# Substitutions in an antibody Fv against a YppF-like protein

The target is a YppF-like protein from Bacillaceae: MRLLELSHAYKQEKGHEPETVDQLLDFCQQLYIKGEIDYPSYRSLFQSLHEKGAESSHSETELV

The starting Fv, with heavy (HC) and light (LC) chains each numbered sequentially, is: VH: QVQLVQSGAEVKKPGSSVKVSCKASGGTYSDPLLHWVRQAPGQGLEWMGIISLIVGFGYYNQRFKGRVTITADESTSTAYMELSSLRSEDTAVYYCARHLRSGDSDDTYLVWGQGTLVTVSS VL: DIVMTQTPLSLSVTPGQPASISCRSSQSFLSSNGQRYLHWYLQKPGQSPQLLIYERSNRASGVPDRFSGSGSGTDFTLKISRVEAEDVGVYYCMQRFTQPPTFGQGTKLEIK

Backbone model:
């Protein structure tokens, strides 16, 4: 599962777009815990989202 | 040093409940997921369920449906497993286990608590 | 759930001799990385399980090089080139490719 597919699944489950990286991090954990995605998919998503959170914080600092 | 420290041994009567705690101290974990696994005397390992310590969402082995509750307290980095309607066959060592990062690998492996012996006897 | 089947369930080995433990999964892991989520644990008498081999073939810290793991598809093997007295215990394979994680039945290793 890729990040775009995760966001789409989030919208279908929650009824709204994901607004934060943390919402998607929590959601991919829920999918793995329930067995809806396998561990390689979960780990890849988790790592990508963690990196986006760090990039977002860094980019925000530079824009100020 | 990474350590999972569990609550002490318990002796329970049939029909009662037990609540085992697991506190994570030190270390760097790959994610906030925590498993509960039990082992009856002379038997293999049996997975009971999983929880996220941050999200608090738990998922349980269907064999235990309705009897097991897994909860977490993020502020203390502690997970709890409660098993209700205890029977003699629930006599086992109960382990918690967490995913620890394996260096640069994108995989993780379980590190285990010391175990909690729960004895159910009349 | 993925069923993990270990053979043999019991081994009695003379010190210095090799030992081999097989683990078979009920289905192939679907991705090329699936083999990386097969682990081996050793549970020594009276202790909790300890990681022995992770990601199919990597030794955990402090594990002697006489232990090796291999395999692919549905068939995985743990080998001990020279069994020593401290190797006694129960060996478990475990998959973590899909929820829930599942374990083999265990292989009890004893010294003759």
């Amino acid at each position: 599962m890729r990040l775009l597919e995760l966001s789409h699944a989030y919208k279908q489950e929650k009824g709204h777009e994901p607004e934060t990286v943390d919402q998607l991090l929590d959601f991919c954990q829920q999918l793995y815990i329930k067995g809806e995605i396998d561990y390689p998919s979960y780990r890849s998503l988790f790592q990508s989202l963690h990196e986006k959170g760090a990039e977002s914080s860094h980019s925000e600092t530079e824009l100020v | 040093q990474v350590q999972l420290v569990q609550s002490g041994a318990e002796v329970k009567k049939p029909g009662s409940s037990v609540k085992v705690s697991c506190k994570a101290s030190g270390g760097t974990y790959s994610d906030p997921l925590l498993h509960w696994v039990r082992q009856a005397p002379g038997q293999g390992l049996e997975w009971m369920g999983i929880i996220s310590l941050i999200v608090g969402f738990g998922y349980y082995n269907q064999r235990f449906k309705g009897r097991v509750t897994i909860t977490a307290d993020e502020s203390t980095s502690t997970a709890y497993m409660e098993l209700s309607s205890l029977r003699s066959e629930d006599t086992a060592v109960y382990y918690c286990a967490r995913h620890l990062r394996s260096g640069d690998s994108d995989d993780t492996y379980l590190v285990w608590g010391q175990g909690t012996l729960v004895t159910v006897s009349s | 759930d993925i069923v993990m089947t270990q053979t043999p369930l019991s081994l009695s080995v003379t010190p210095g001799q090799p030992a081999s433990i097989s683990c078979r999964s009920s289905q192939s892991f679907l991705s090329s990385n699936g083999q990386r989520y097969l682990h081996w644990y050793l549970q020594k008498p009276g202790q909790s399980p300890q990681l022995l081999i992770y990601e199919r073939s990597n030794r955990a810290s402090g594990v002697p090089d006489r232990f090796s793991g291999s395999g692919s598809g549905t068939d995985f093997t743990l080998k001990i080139s020279r069994v020593e007295a401290e190797d006694v215990g129960v060996y478990y394979c475990m998959q973590r490719f899909t929820q829930p994680p599942t374990f083999g039945q265990g292989t009890k290793l004893e010294i003759k």

All structures and binding effects described here are computed predictions, not laboratory measurements.

## Step 1: HC S30G, D31S and D106N

Together, the HC S30G, D31S and D106N substitutions sharply reduce predicted affinity. In the starting design, HC Asp31 hydrogen-bonds to target Tyr42 and lies against target Phe46, while HC Ser30 and Asp106 form backbone hydrogen bonds with target Arg43. The variant cannot be placed reliably on the target. Removing two negative charges near an arginine may contribute, but no single change is isolated. The starting design is kept.

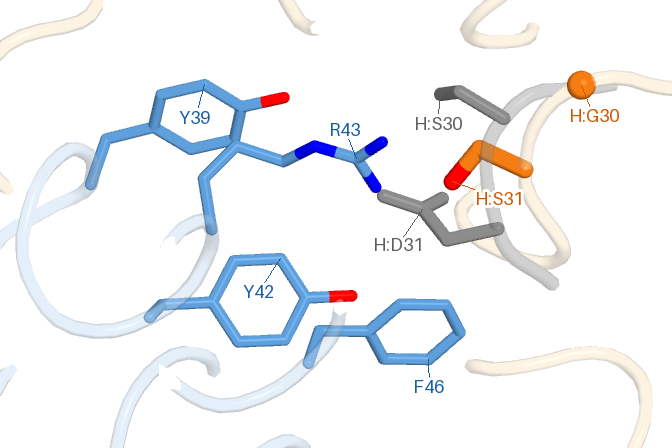
HC D31S and S30G overlaid on the earlier pose near target Tyr39, Tyr42, Arg43 and Phe46, with old side chains gray, new ones orange and target residues blue. Only one of the repeated predictions is pictured each time, with dashes for its possible hydrogen bonds; only those that persist from model to model count as bonds in the text.

## Step 2: HC V55I

The computed binding call for HC V55I is a gain. This CDR-H2 position rests against target Asp26 and Gln30 before and after the change. Isoleucine keeps valine's branched shape and adds one carbon, so it plausibly fills the same space more completely. The substitution is carried forward.

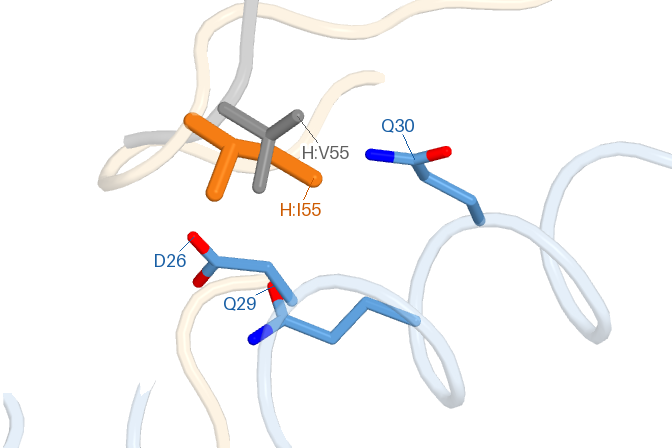
HC V55I beside target Asp26, Gln29 and Gln30.

## Step 3: HC Y29I and I55Y

The HC Y29I and I55Y variant is predicted to bind worse than the best design so far. HC position 29 only grazes target Leu63 with either residue. HC Tyr55 gains a hydrogen bond to target Asp22 and meets target Leu25, Asp26 and Gln29, but leaves target Gln30, while HC Pro32 loses target Gln29. The large ring may disturb local packing more than its hydrogen bond repays. Neither change is kept.

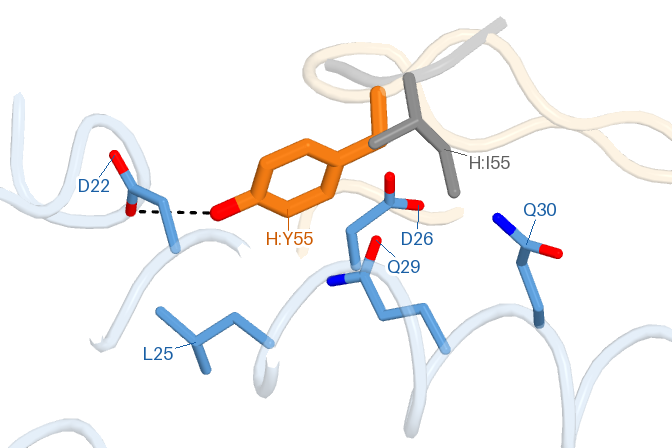
HC I55Y with target Asp22, Leu25, Asp26, Gln29 and Gln30.

## Step 4: HC L33M, F57R and R98N

In short, HC L33M, F57R and R98N are expected to give much worse binding. Beforehand, HC Leu33 sits against target Tyr32, Ile33 and Tyr42, HC Phe57 covers target Gln30, Ile33 and Lys34, and HC Arg98 has no lasting target contact. No dependable binding mode emerges for the variant. Disturbed hydrophobic packing and a new positive charge near target Lys34 are possible causes. The set is discarded.

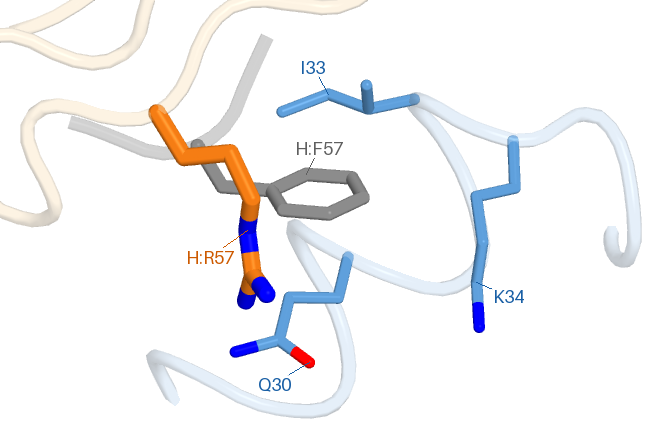
HC F57R overlaid on the earlier pose near target Gln30, Ile33 and Lys34.

## Step 5: HC I50Y and F57S

With HC I50Y and F57S in place, the binder is predicted to hold the target far more loosely. Both original CDR-H2 residues touch target Ile33, and the variant's placement is too uncertain to assign new contacts. Enlarging one side chain while stripping the ring from the other may spoil the fit around that isoleucine. Both are dropped.

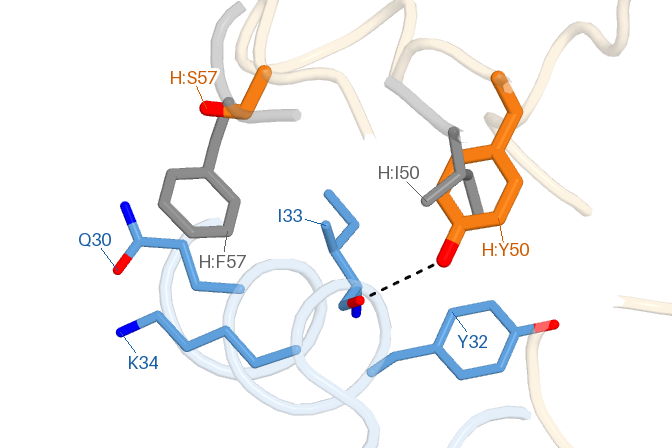
HC F57S and I50Y with target Gln30, Tyr32, Ile33 and Lys34.

## Step 6: HC D31F

Compared with the best design so far, the binder carrying HC D31F shows a large loss of predicted affinity. Phenylalanine cannot reproduce the aspartate's hydrogen bond to target Tyr42 and needs much more room, and the modelled complex has no trustworthy arrangement. Because this change stands alone, it points directly to the importance of HC Asp31 in CDR-H1, which is retained.

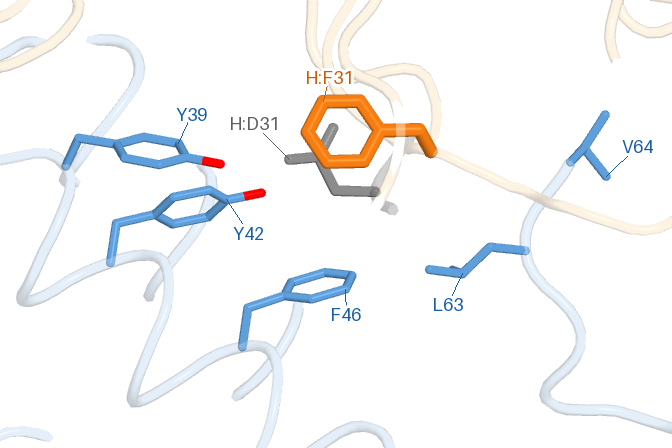
HC D31F overlaid on the earlier pose near target Tyr39, Tyr42, Phe46, Leu63 and Val64.

## Step 7: HC S30I and F57L, LC F97L

The HC S30I, HC F57L and LC F97L substitutions are jointly about neutral for predicted affinity. HC Ile30 loses the backbone hydrogen bond to target Arg43, and HC Leu57 reaches only target Gln30. In CDR-L3, LC Leu97 gives up target Asp38 but keeps its contact with target Pro40 and its main-chain hydrogen bond with target Tyr39. That bond needs no particular side chain, which may explain the tolerance there. None is adopted.

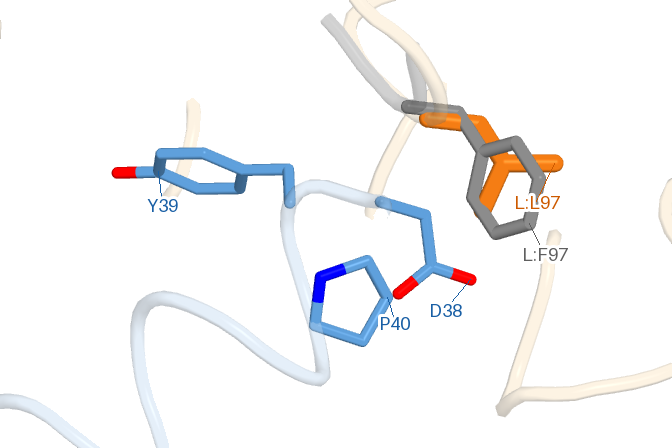
LC F97L beside target Asp38, Tyr39 and Pro40.

## Step 8: HC I55L and F57Q

The HC I55L and F57Q variant is predicted to bind about as well as the best design so far. HC Leu55 preserves packing against target Asp26 and Gln30, whereas HC Gln57 holds none of the phenylalanine's contacts. The ring therefore seems less essential than its footprint suggests. The design stays unchanged.

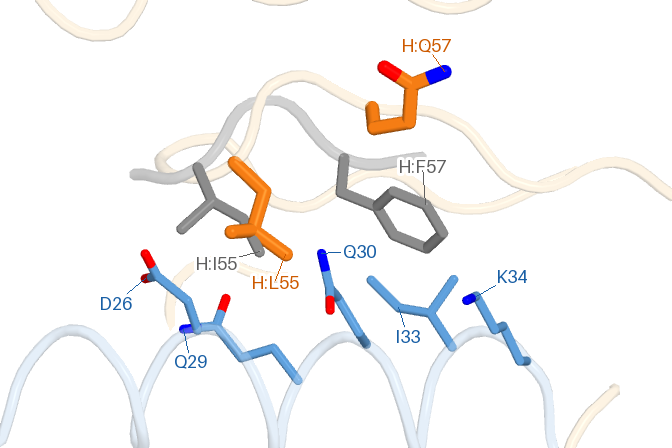
HC I55L and F57Q with target Asp26, Gln29, Gln30, Ile33 and Lys34.

## Step 9: HC L100I, LC R96H

For HC L100I with LC R96H, the prediction is better binding. HC position 100, in CDR-H3, has no persistent target contact in either form. LC His96 still lies against target Tyr39 but lacks the arginine's hydrogen bond to it. Elsewhere, HC Arg101 settles against target Arg43, HC Ser30 loses its bond to that residue, and HC Pro32 leaves target Gln29. These contacts do not clearly explain the gain. Both substitutions are carried forward.

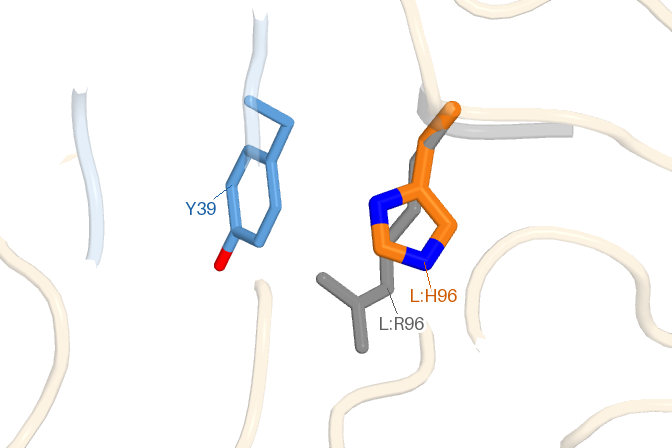
LC R96H beside target Tyr39.

## Step 10: HC Y29W and F57W, LC F97I

In brief, HC Y29W, HC F57W and LC F97I leave expected binding about the same. HC Trp29 makes no stable target contact, HC Trp57 covers the same residues as phenylalanine, and LC Ile97 retains target Tyr39 and Pro40 while releasing target Asp38. The pose shifts, separating HC Arg101 from target Arg43 and adding backbone hydrogen bonds from HC Ser30 to target Arg43 and from LC His96 to target Tyr32. The changes may offset one another, and none is kept.

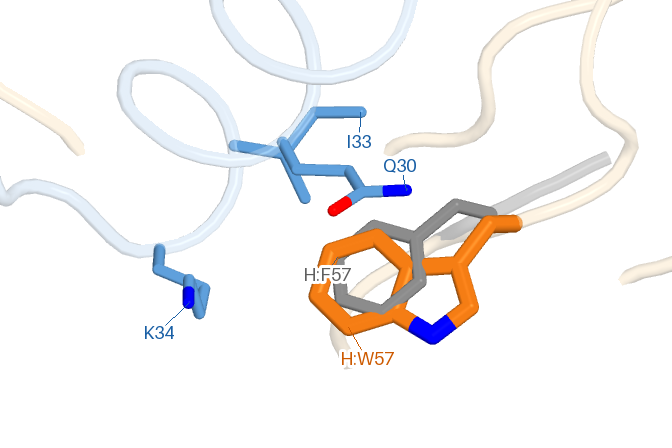
HC F57W with target Gln30, Ile33 and Lys34.

## Step 11: HC D107N, LC F97Y and Q99F

Once HC D107N, LC F97Y and LC Q99F are introduced, the binder is predicted to bind more loosely. LC Tyr97 adds a hydrogen bond to target Asp38, and LC Phe99 extends its packing from target Tyr32 and Ile33 to Gly35. HC position 107 remains marginal, but HC Arg101 and Thr108 lose their packing against target Arg43 and Tyr39, respectively. The losses in CDR-H3 may outweigh the added contacts. The variant is set aside.

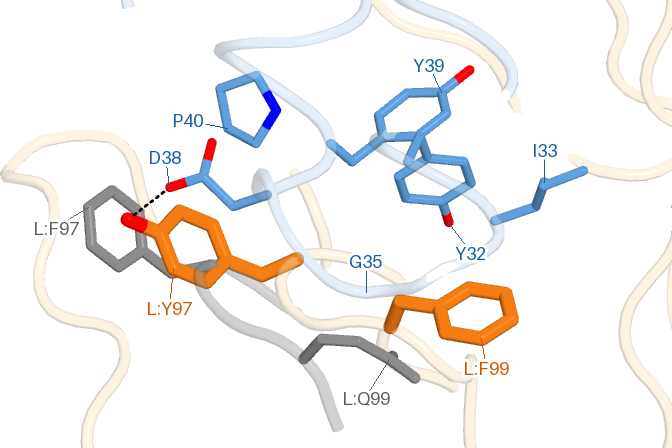
LC F97Y and Q99F with target Tyr32, Ile33, Gly35, Asp38, Tyr39 and Pro40.

## Step 12: HC R101Y and S102D, LC F97L

Relative to the best design so far, the binder carrying HC R101Y, HC S102D and LC F97L gains predicted affinity. HC Arg101 places a positive charge beside target Arg43, and tyrosine keeps the packing without that repulsion. HC Asp102, like the serine, has no steady contact, and LC Leu97 behaves as in step 7. HC Ile50 and LC His96 gain contacts with target Tyr32, as does HC Tyr59 with target Lys34. Charge relief is a plausible explanation, though it is not tested alone. All three are carried forward.

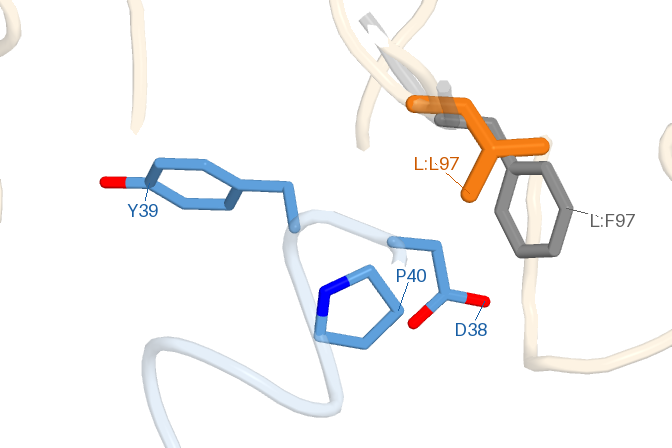
LC F97L with target Asp38, Tyr39 and Pro40.

## Step 13: HC S30I, I50L and I54F

The HC S30I, I50L and I54F substitutions greatly reduce predicted affinity. HC Ile30 picks up target Phe46 and His50, but HC Leu50 loses target Tyr32, and HC Phe54 trades packing against target Leu63 for glancing contacts. The pose moves, and HC Asp31 loses its salt bridge to target Arg43. The altered shapes may pull the heavy-chain loops out of register. The set is rejected.

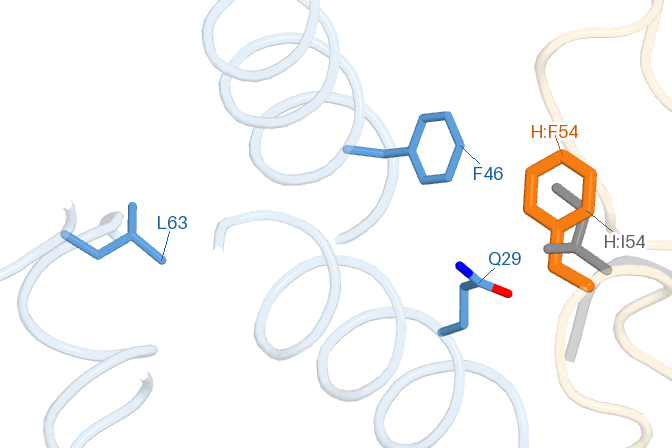
HC I54F with target Gln29, Phe46 and Leu63.

## Step 14: HC S52G

The computed binding call for HC S52G is a loss. This CDR-H2 serine hydrogen-bonds to target Gln29, whereas glycine merely brushes target Gln29 and Ile33. Some new packing appears nearby, but HC Ile50 and LC His96 both lose target Tyr32. The hydroxyl probably helps to position the loop, and the serine is retained.

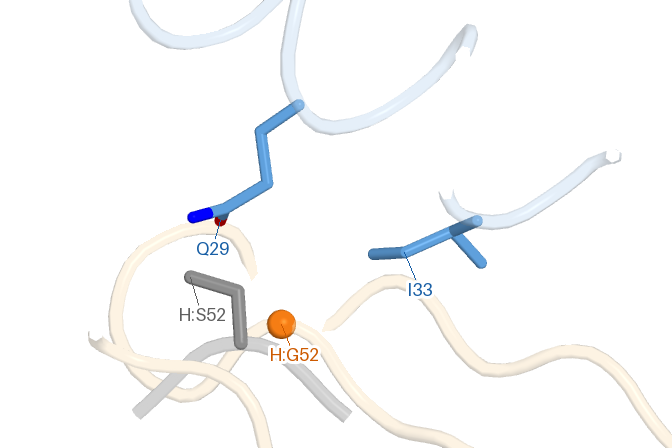
HC S52G beside target Gln29 and Ile33.

## Step 15: HC G26M, D31L and H99L

The HC G26M, D31L and H99L variant is predicted to bind far worse. HC position 26 is peripheral, and HC Leu99 meets target Tyr39 as histidine does. HC Leu31 lies against target Tyr39, Tyr42 and Phe46 but forfeits the hydrogen bonds to both tyrosines and the salt bridge to target Arg43. New links from HC Tyr101 to target Gln47 and from HC Asp106 to target Arg43 do not compensate. Given step 6, losing HC Asp31 is the likeliest cause. Nothing is kept.

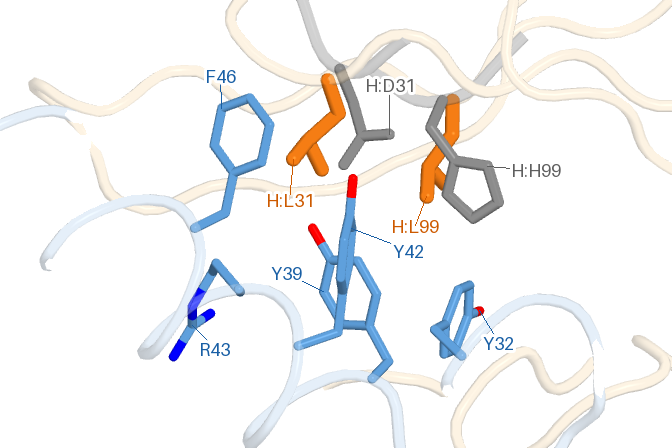
HC D31L and H99L with target Tyr32, Tyr39, Tyr42, Arg43 and Phe46.

## Step 16: LC S32G and L97F

The short version for LC S32G and L97F is essentially no change in predicted binding. LC Gly32, in CDR-L1, loses only faint contacts with target Asp38 and Pro40. LC Phe97 regains target Asp38 and keeps the main-chain bond with target Tyr39, again suggesting that the ring is optional. Neither is adopted.

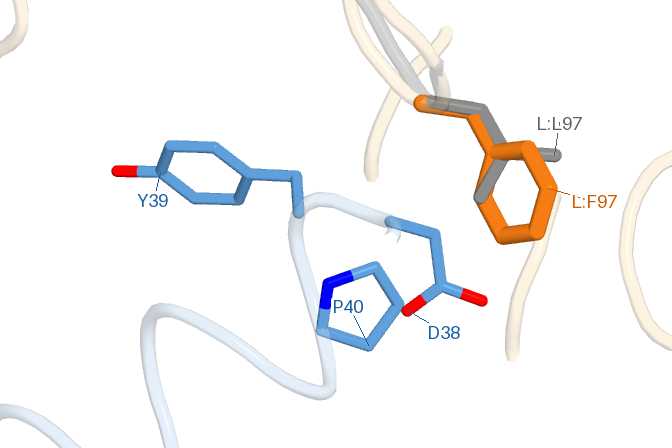
LC L97F beside target Asp38, Tyr39 and Pro40.

## The design with HC V55I, L100I, R101Y and S102D, LC R96H and F97L

The best design overall comes from step 12 and includes the substitutions of steps 2 and 9. It is predicted to bind far better than the starting design, and its interface is modelled with confidence.

Its sequence is: VH: QVQLVQSGAEVKKPGSSVKVSCKASGGTYSDPLLHWVRQAPGQGLEWMGIISLIIGFGYYNQRFKGRVTITADESTSTAYMELSSLRSEDTAVYYCARHIYDGDSDDTYLVWGQGTLVTVSS VL: DIVMTQTPLSLSVTPGQPASISCRSSQSFLSSNGQRYLHWYLQKPGQSPQLLIYERSNRASGVPDRFSGSGSGTDFTLKISRVEAEDVGVYYCMQHLTQPPTFGQGTKLEIK

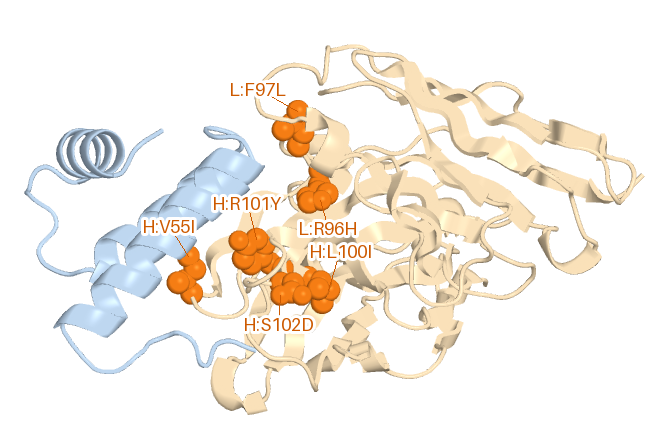
The whole final complex, with the target pale blue, the binder pale orange and side chains that differ from the start as orange spheres.

## What this target wants from a binder

The predictions most clearly favor two small polar residues: HC Asp31, which engages target Tyr39, Tyr42 and Arg43, and HC Ser52, which hydrogen-bonds to target Gln29. Replacing either alone weakens predicted binding. Around target Tyr32 and Ile33, they favor keeping HC Leu33, HC Ile50 and LC Gln99, although these are varied only in combinations.

A medium aliphatic residue such as isoleucine suits HC position 55, beside target Asp26. Near target Arg43, the favored design has neutral HC Tyr101 followed by acidic HC Asp102, and against target Tyr39 it has LC His96, each gained as part of a group. LC position 97 appears to accept phenylalanine, leucine or isoleucine, all preserving the main-chain bond with target Tyr39. HC position 57 tolerates leucine, glutamine or tryptophan in the combinations tried, while arginine and serine occur only in variants that fare far worse.

The predictions argue against a positive charge beside target Arg43, against exchanging the polar anchors for hydrophobic bulk and, more tentatively, against aromatic rings at HC positions 50, 54 and 55.